# Editing a nanobody against a Desulfovibrionales nucleotidyltransferase

The target is a predicted nucleotidyltransferase from Desulfovibrionales, possibly one domain of a larger protein. The site is mostly helical, with an adjoining stretch of strand, and it mixes hydrophobic and charged side chains.

Target sequence: MKTEDMLHTIRQTLTDPDIRLAILFGSQTSGKTHAGSDADVALALNVEMSPYRRGDLSARLSEALGCEVDVADLRTAQGEFLAQIILGGEVAVKRDTSLLAELAIRAMAYREDMRPMLLRALKDKVRRSLNG

Starting nanobody: QVQLVESGGGLAQAGGSLRLSCAASGRTSSINAMAWFRQPPGKEREFVAAGTTSGPSTYYADSVKGRFTISRDNAKNTVYLQMNSLKPEDTAVYYCAALRVTDSPTKLFDFYWGQGTQVTVSS

A model of the two together, with the target as the first chain:
Amino acid sequence: MKTEDMLHTIRQTLTDPDIRLAILFGSQTSGKTHAGSDADVALALNVEMSPYRRGDLSARLSEALGCEVDVADLRTAQGEFLAQIILGGEVAVKRDTSLLAELAIRAMAYREDMRPMLLRALKDKVRRSLNG
Amino acid sequence: QVQLVESGGGLAQAGGSLRLSCAASGRTSSINAMAWFRQPPGKEREFVAAGTTSGPSTYYADSVKGRFTISRDNAKNTVYLQMNSLKPEDTAVYYCAALRVTDSPTKLFDFYWGQGTQVTVSS
Repeated sequence: MKTEDMLHTIRQTLTDPDIRLAILFGSQTSGKTHAGSDADVALALNVEMSPYRRGDLSARLSEALGCEVDVADLRTAQGEFLAQIILGGEVAVKRDTSLLAELAIRAMAYREDMRPMLLRALKDKVRRSLNG
Repeated sequence: QVQLVESGGGLAQAGGSLRLSCAASGRTSSINAMAWFRQPPGKEREFVAAGTTSGPSTYYADSVKGRFTISRDNAKNTVYLQMNSLKPEDTAVYYCAALRVTDSPTKLFDFYWGQGTQVTVSS
């Protein structure tokens, strides 16, 4: 399934009004293999995601996309994980642009603080993706 | 479009202070955050400070925390960087940046950059 088709399906599946952001990230945004899931979707709800809500959304997205979908909570994502989502991902649902901007400046601030240590391992992949 | 013009750079002694300004013009209501970056001689551009336009959130690089303060004057569409306790290591071209969250499904952010202002800190 092409990335644009996945984004469209995610938008059609995630109609709940409390879902403020949905970002597709991971293997299909960098061409690199990541964790074992077929797709990774980060979500921000009005509040921190409960385990029941996470499981429900993962199941709904997996059925709609026809593959295993791992769901992450943007409200609890930190560090390099947050940076990968925000700087490398593609947005399906964007109902809170202020939250998205907040997460973006947090991701940029993180990369500066960890730059010397992390850049040796991640440098070309992450920094080249940001220069777009 | 958004245009950014920095001012306030110059020569300072170690331990001194400078205040940078960045005036934004054009479609400024579309800006979601403003930031300062710097490029030291012979090095890549690095993050200094950022803040959102719709709230009090600010972030700083560890190297400047406690010494630099980002602030905004809404009436003038201007962001400031107050730089105190300057060190020779702060010598760089300082760039103002504005971040806009795009409507595009393939690109999350547009960045707008000023032309930069030189800050030189002598010992």

Nothing here comes from an experiment: all structures and binding effects are computed. Residues are numbered sequentially along each chain, without an antibody numbering scheme.

At the start, the binder's CDR2 loop lies against target Glu102 and Ile105, while CDR3 reaches target Val91, Lys94 and Leu100. In the framework, Glu44 forms a salt bridge with target Arg115. Each step edits the current lead, the best design so far, and is judged against it.

## 1. What does Leu108Met do in CDR3?

Binder Leu108 rests against target Val91. Replacing it with methionine is predicted to improve binding, and this design becomes the current lead. The new side chain keeps Val91 and adds target Ile23, Gly89, Glu90 and Leu100. Longer and unbranched, methionine probably settles further into this largely hydrophobic patch.

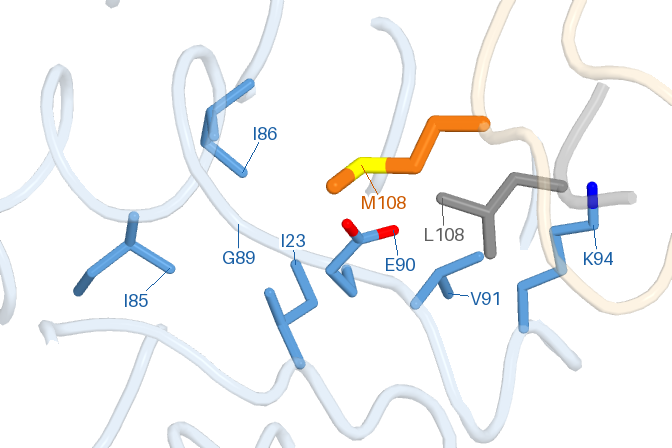
Leu108Met, with the old side chain in gray, the new one in orange, and target residues including Ile23, Glu90 and Val91 in blue. Throughout, dashed lines are the polar contacts of just the one model drawn; the text counts only contacts that most of the models share.

## 2. How do Gly55Thr and Ser57Thr fare in CDR2?

Binder Gly55 has no lasting contact, while Ser57 hydrogen-bonds to target Glu102. Together the edits are expected to reduce affinity and are dropped. Thr55 only grazes target Ser98, and Thr57 brushes target Glu102 and Ile105. Binder positions 57 and 59 both lose their hydrogen bonds to Glu102, perhaps because the branched threonines alter how the loop sits.

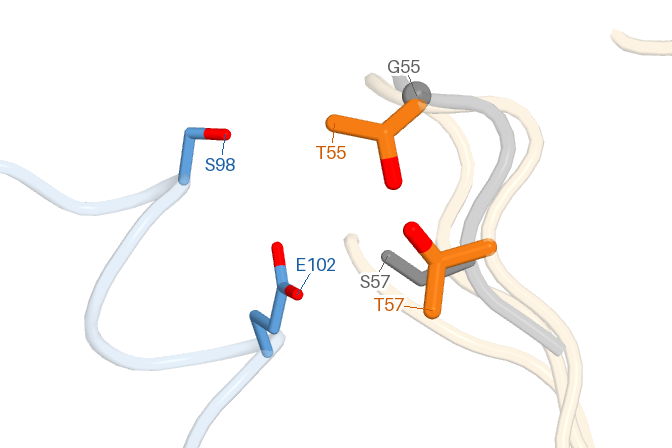
Ser57Thr and Gly55Thr beside target Ser98 and Glu102.

## 3. What follows when Thr106Gly removes a side chain?

Thr106, in CDR3, only skims target Glu4 and Glu90. Glycine is predicted to be tolerated, with no clear gain, so threonine stays. Gly106 forms a backbone-to-backbone hydrogen bond with target Val91, but the extra flexibility of glycine may offset it.

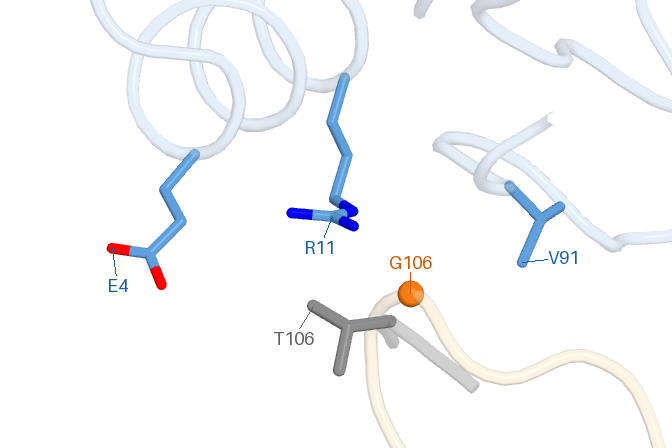
Thr106Gly near target Glu4, Arg11 and Val91.

## 4. Does the hydroxyl added by Phe111Tyr matter?

Phe111 in CDR3 leans on the target's Met108. Predicted binding is essentially unchanged by the edit, and the current lead stands. Tyrosine contacts target Met117 instead, which looks like an even trade of one methionine for another.

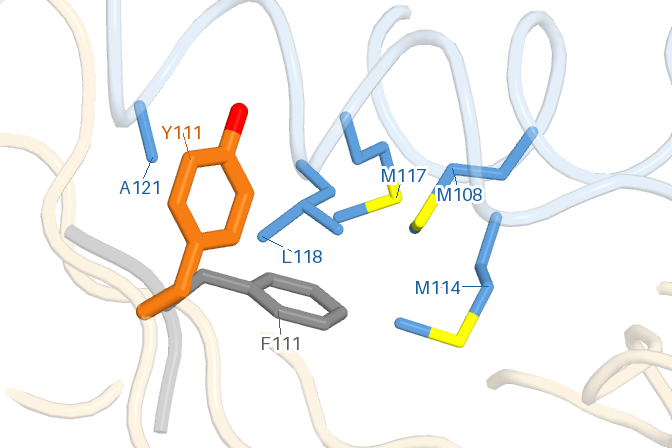
Phe111Tyr among target Met108, Met114, Met117 and Leu118.

## 5. What comes of pairing Gly51Met with Ser57Arg?

In CDR2, Gly51 lightly touches target Ile105, and Ser57 hydrogen-bonds to target Glu102. The pair is predicted to be damaging and is not kept. Arg57 does form a salt bridge with Glu102, while Met51 finds no steady partner. The added bulk may strain the loop, though either edit could be responsible.

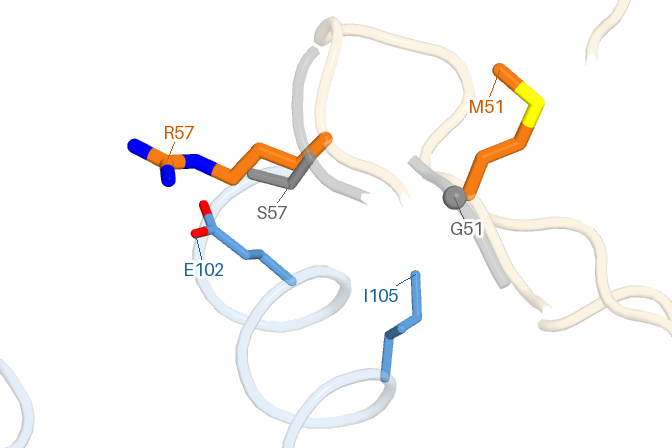
Ser57Arg and Gly51Met with target Glu102 and Ile105.

## 6. How does CDR3 respond to Arg100Tyr and Phe111Leu?

Binder Arg100 makes no consistent contact, and Phe111 sits against target Met108. These edits are expected to enhance affinity, and both enter the current lead. Tyr100 also lacks a steady contact, and Leu111 keeps the same partner. Elsewhere, binder Phe47 gains target Met108 and binder Thr106 gains target Leu7, while binder Phe109 leaves target Ile86 and Leu100. The loop may be resettling, but the contacts offer no clear explanation.

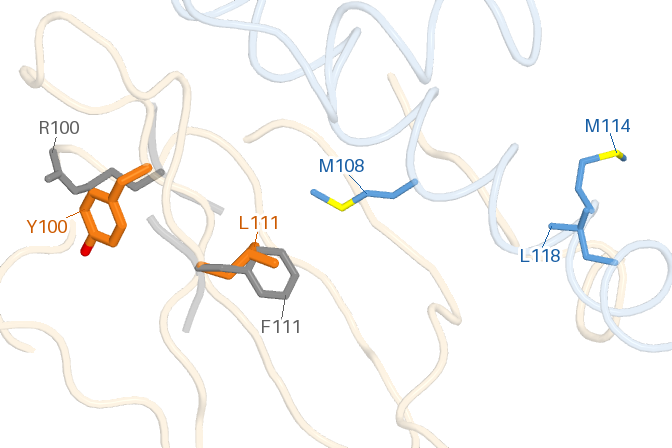
Phe111Leu and Arg100Tyr, shown with target Met108, Met114 and Leu118.

## 7. What happens when Leu99Val shortens a CDR3 side chain?

Binder Leu99 contacts target Ala101. The prediction is that valine impairs binding, so leucine remains. Val99 makes only glancing contact with target Ile105 and Met108. Further along the loop, Pro105 loses a backbone hydrogen bond to target Arg11, and Thr106 leaves target Leu7. Leucine's shape may help hold CDR3 in position.

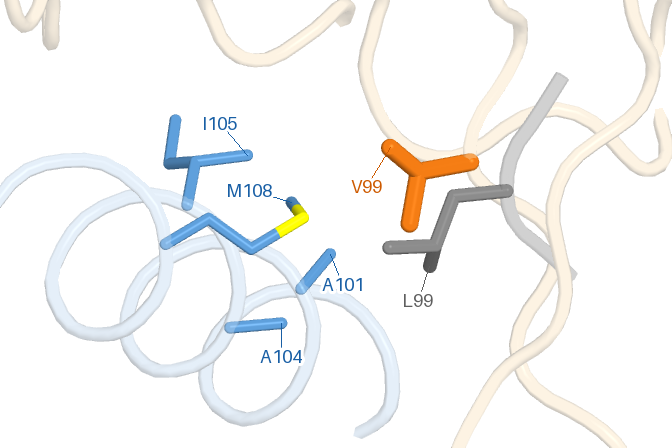
Leu99Val facing target Ala101, Ala104, Ile105 and Met108.

## 8. What does a negative charge from Ser57Asp change?

Binder Ser57 touches and hydrogen-bonds to target Glu102. Aspartate is predicted to be tolerated, although it is not adopted. It stays against Glu102, giving up the hydrogen bond and bringing like charges together. The contacts do not explain why this costs so little, but the serine's bond appears dispensable.

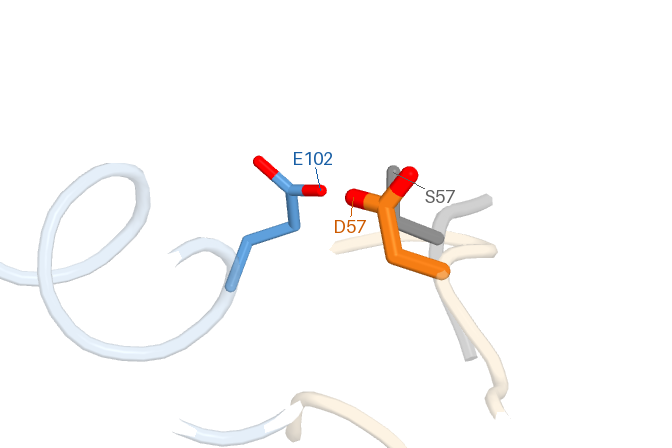
Ser57Asp next to target Glu102.

## 9. How does the larger ring of Tyr59Trp fare?

Tyr59 in CDR2 hydrogen-bonds to target Glu102 and Arg106 and lies against target Ile105. Tryptophan is expected to reduce affinity sharply and is discarded. It touches the same residues plus target Ala109, but without the hydrogen bonds. Binder Phe47 also loses target Met108, and binder Asp62 loses target Asp113, suggesting that the bulky ring disturbs the neighboring framework contacts.

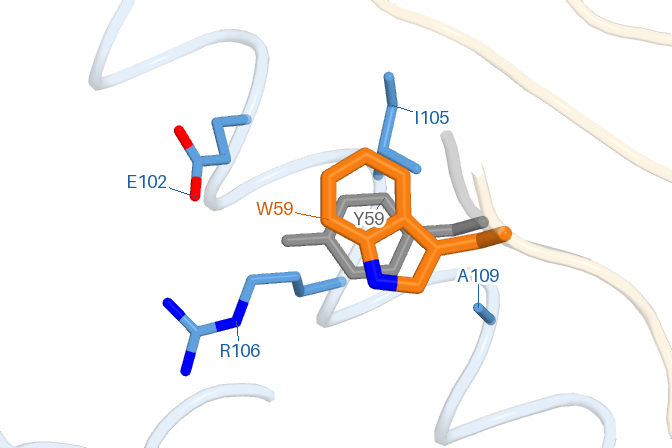
Tyr59Trp against target Glu102, Ile105, Arg106 and Ala109.

## 10. What do Thr52Val, Leu99Gly and Ser104Gly do together?

Thr52 in CDR2 contacts target Glu102. In CDR3, Leu99 meets target Ala101, and Ser104 has a backbone hydrogen bond to target Lys94. The combination is predicted to be severely damaging, leaving the current lead in place. Val52 and Gly104 preserve their contacts, whereas Gly99 has none, and binder Phe47 loses contacts with target Met108 and Glu112. Removing the leucine is a plausible cause, given step 7, but it is not tested alone here.

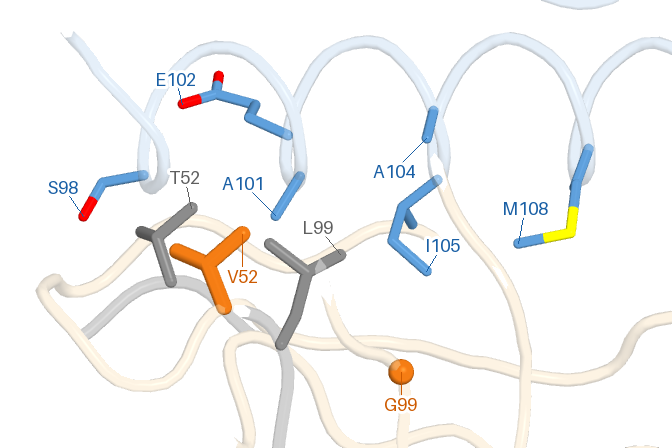
Thr52Val and Leu99Gly with target residues including Ala101, Glu102 and Ile105.

## 11. What does Leu99Phe bring to the same spot?

This edit puts an aromatic ring where binder Leu99 touches target Ala101. It is predicted to impair binding greatly, and leucine is retained. Phe99 lies against target Ile105 and Met108 instead, while binder Phe47, Asp62 and Thr106 all lose contacts. With both smaller and larger replacements disfavored, the position seems to need a close match in shape.

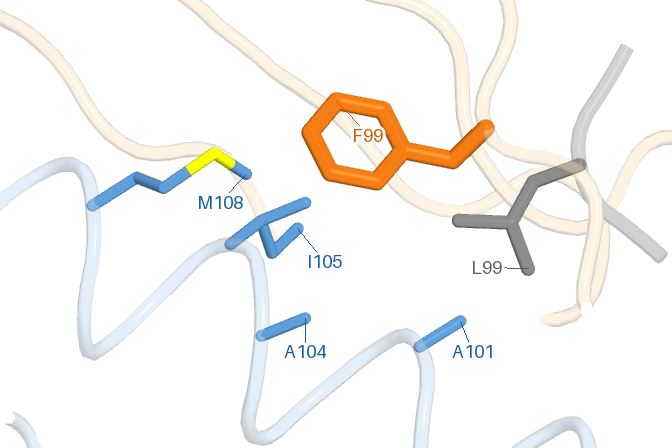
Leu99Phe beside target Ala101, Ala104, Ile105 and Met108.

## 12. How does CDR2 take Ser57Ile and Tyr59Lys?

Binder Ser57 and Tyr59 both hydrogen-bond to target Glu102, and the tyrosine also bonds to target Arg106. Expected affinity stays about level, and neither edit is carried forward. Ile57 rests on Glu102, while Lys59 lies along target Ile105 and Arg106 despite sharing the arginine's charge. The hydrogen bonds thus seem replaceable, and a flexible lysine may fit where tryptophan crowds.

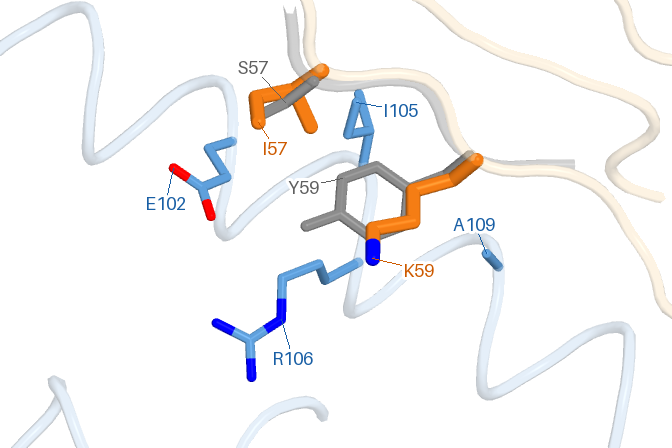
Tyr59Lys and Ser57Ile near target Glu102, Ile105, Arg106 and Ala109.

## 13. Does the branching of Met108Ile make a difference?

The binder's Met108 nestles among target Ile23, Ile86, Gly89, Glu90, Val91 and Leu100. Isoleucine is predicted to be tolerated, but without an advantage, so methionine stays. Ile108 keeps all those partners except Glu90 and probably covers the hydrophobic patch about as well.

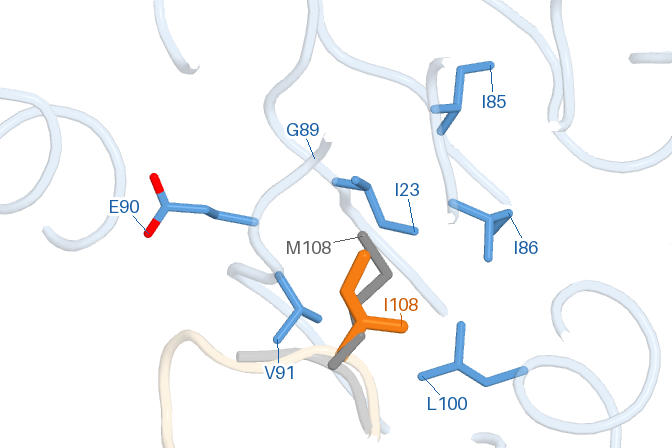
Met108Ile among target residues including Ile23, Ile86, Val91 and Leu100.

## 14. What is the effect of Val101Ile, Pro105Ser and Thr106Tyr?

In CDR3, Val101 touches target Lys94, Thr97 and Leu100, Pro105 has a backbone hydrogen bond to target Arg11, and Thr106 meets target Leu7. The trio is predicted to be advantageous and joins the current lead.

Ile101 trades Lys94 for target Ala101, and Ser105 makes a backbone hydrogen bond with target Lys94. Tyr106 spreads across target Glu4, Leu7, Arg11, Val91 and Ala92, and its backbone bonds to that of Val91. A ring bridging helix and strand is an appealing explanation, though no single edit can be credited.

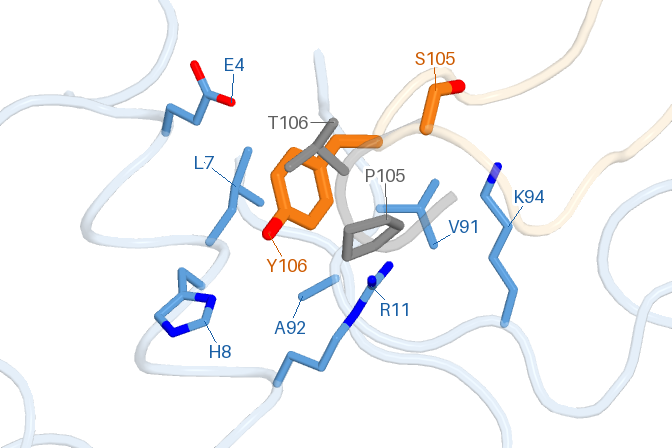
Thr106Tyr and Pro105Ser with target residues including Glu4, Leu7, Arg11, Val91 and Lys94.

## 15. Where do Thr52Ile, Ser57Thr and Tyr106Val take the design?

Binder Thr52 contacts target Ala101, Glu102 and Ile105, Ser57 bonds to that glutamate, and Tyr106 spans the target's first helix and the Val91 strand. Affinity is expected to be reduced, so the edits are set aside. The nanobody shifts on the target. Ile52 loses Ile105, Thr57 lacks the hydrogen bond, and Val106 touches only target Glu90. Losing the ring may matter, but the shift blurs the individual effects.

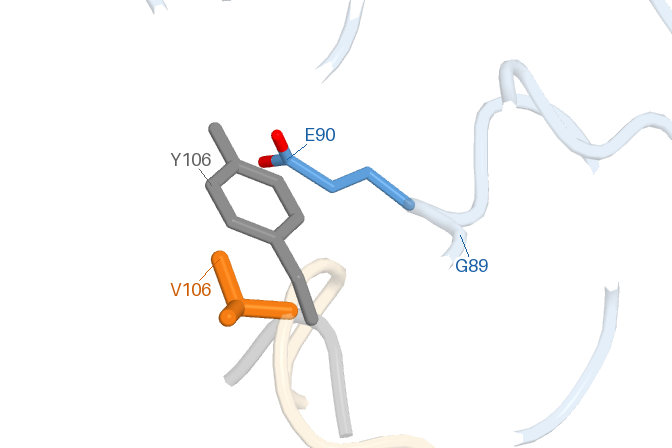
Tyr106Val near target Gly89 and Glu90, with the old binder laid onto the new pose.

## 16. What if Tyr59Trp comes with Phe109Leu?

Binder Tyr59 bonds to target Glu102 and Arg106, while Phe109 in CDR3 contacts target Ala104, Met108 and Met117. This pairing is predicted to impair binding markedly and is dropped. Trp59 touches only target Glu102 and Ile105, and Leu109 keeps only Ala104. Binder Phe47 again loses target Met108. Tryptophan could account for much of the decline, as in step 9, so the cost of the leucine is uncertain.

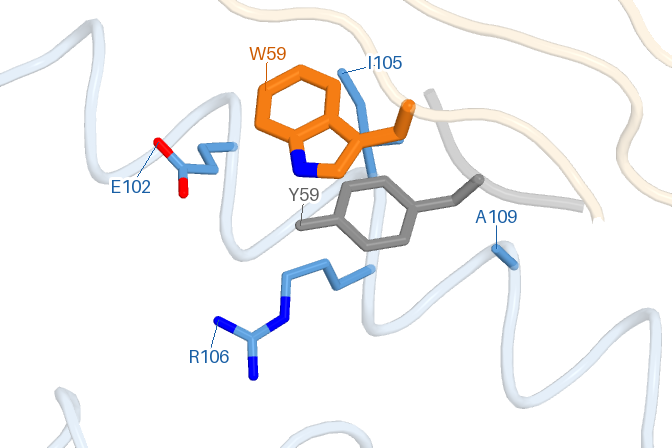
Tyr59Trp alongside target Glu102, Ile105, Arg106 and Ala109.

## 17. How do Ile101Val and Lys107Arg play out?

In CDR3, Ile101 touches target Thr97, Leu100 and Ala101. Binder Lys107 has a backbone hydrogen bond to target Lys94 and lies near target Arg128. The edits are predicted to be damaging, and the current lead holds. Val101 keeps its predecessor's partners and adds Lys94. Arg107 retains the backbone bond and gains a salt bridge to target Asp124, but presses against target Arg120. That repulsion, or binder Tyr106 losing its packing against target Glu4 and Val91, may outweigh the gains.

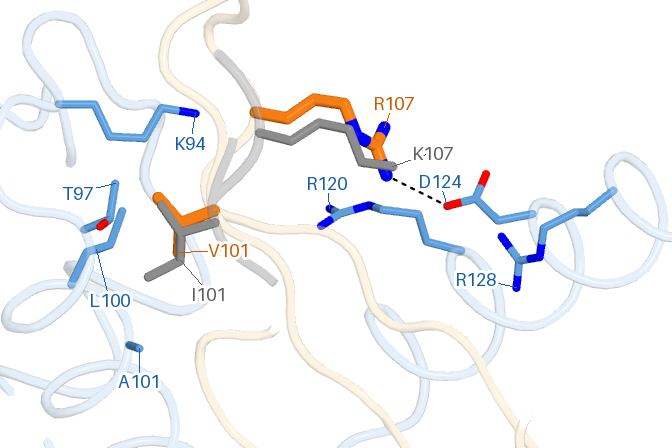
Lys107Arg and Ile101Val with target residues including Lys94, Leu100, Arg120 and Asp124.

## 18. What results from Asn32Thr, Gly51Asp and Tyr106Phe?

Asn32 in CDR1 grazes target Thr97 and Ala101, binder Gly51 grazes target Ile105, and binder Tyr106 covers the patch around target Leu7 and Val91. The set is expected to reduce affinity and is not kept. Thr32 remains peripheral, Asp51 has no steady contact, and Phe106 preserves most of the ring's contacts and the backbone bond. Binder Thr52 loses target Ala101, and binder Tyr59 loses its bond to target Arg106. Aspartate may be unsettling CDR2, although the edits cannot be separated.

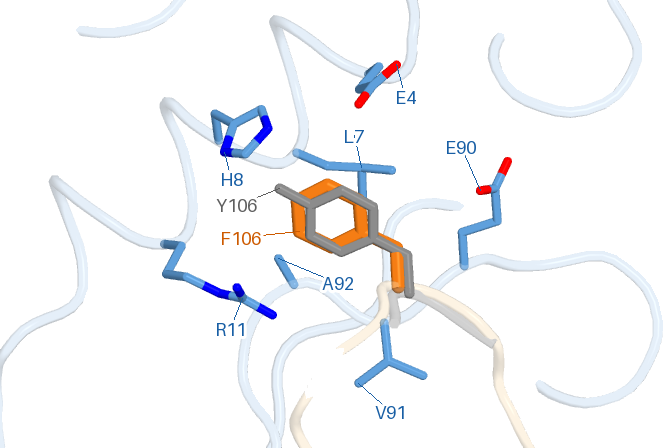
Tyr106Phe among target residues including Glu4, Leu7, His8, Arg11 and Val91.

## The resulting design

The best design comes from step 14 and carries Arg100Tyr, Val101Ile, Pro105Ser, Thr106Tyr, Leu108Met and Phe111Leu, all in CDR3. It is predicted to bind far better than the starting nanobody, and its interface is modelled with confidence.

Final sequence: QVQLVESGGGLAQAGGSLRLSCAASGRTSSINAMAWFRQPPGKEREFVAAGTTSGPSTYYADSVKGRFTISRDNAKNTVYLQMNSLKPEDTAVYYCAALYITDSSYKMFDLYWGQGTQVTVSS

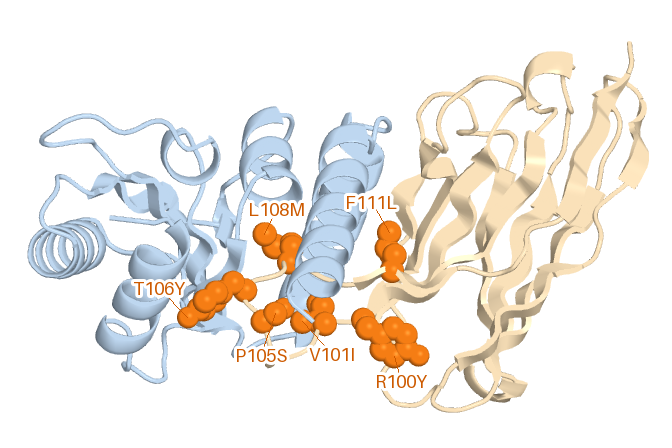
The whole final complex, with the target in pale blue, the binder in pale orange, and side chains that differ from the start as orange spheres.

## What this target wants from a binder

The predictions favor a CDR3 that combines hydrophobic packing with backbone hydrogen bonds to target Val91 and Lys94. Binder position 108 suits methionine or isoleucine, which reach the patch around target Ile23 and Leu100, and position 99 favors leucine. The best design also places Tyr106 across target Leu7 and Arg11, Ile101 against target Leu100, and Phe109 and Leu111 against target Met108, although support for these choices comes from combined edits.

In CDR2, Thr52 and Tyr59 cover the helix around target Glu102 and Ile105, with framework Phe47 further along it. Fit appears to count for more here than any particular hydrogen bond, since binder Asp57, or Ile57 paired with Lys59, is predicted to be tolerated.

The predictions argue most strongly against tryptophan at binder position 59 and against shrinking or enlarging Leu99. More tentatively, they favor keeping binder Gly51 and avoiding threonine at 57. They also give no reason to add arginine at 57 or 107 for a salt bridge, as both designs that do so are expected to bind less well.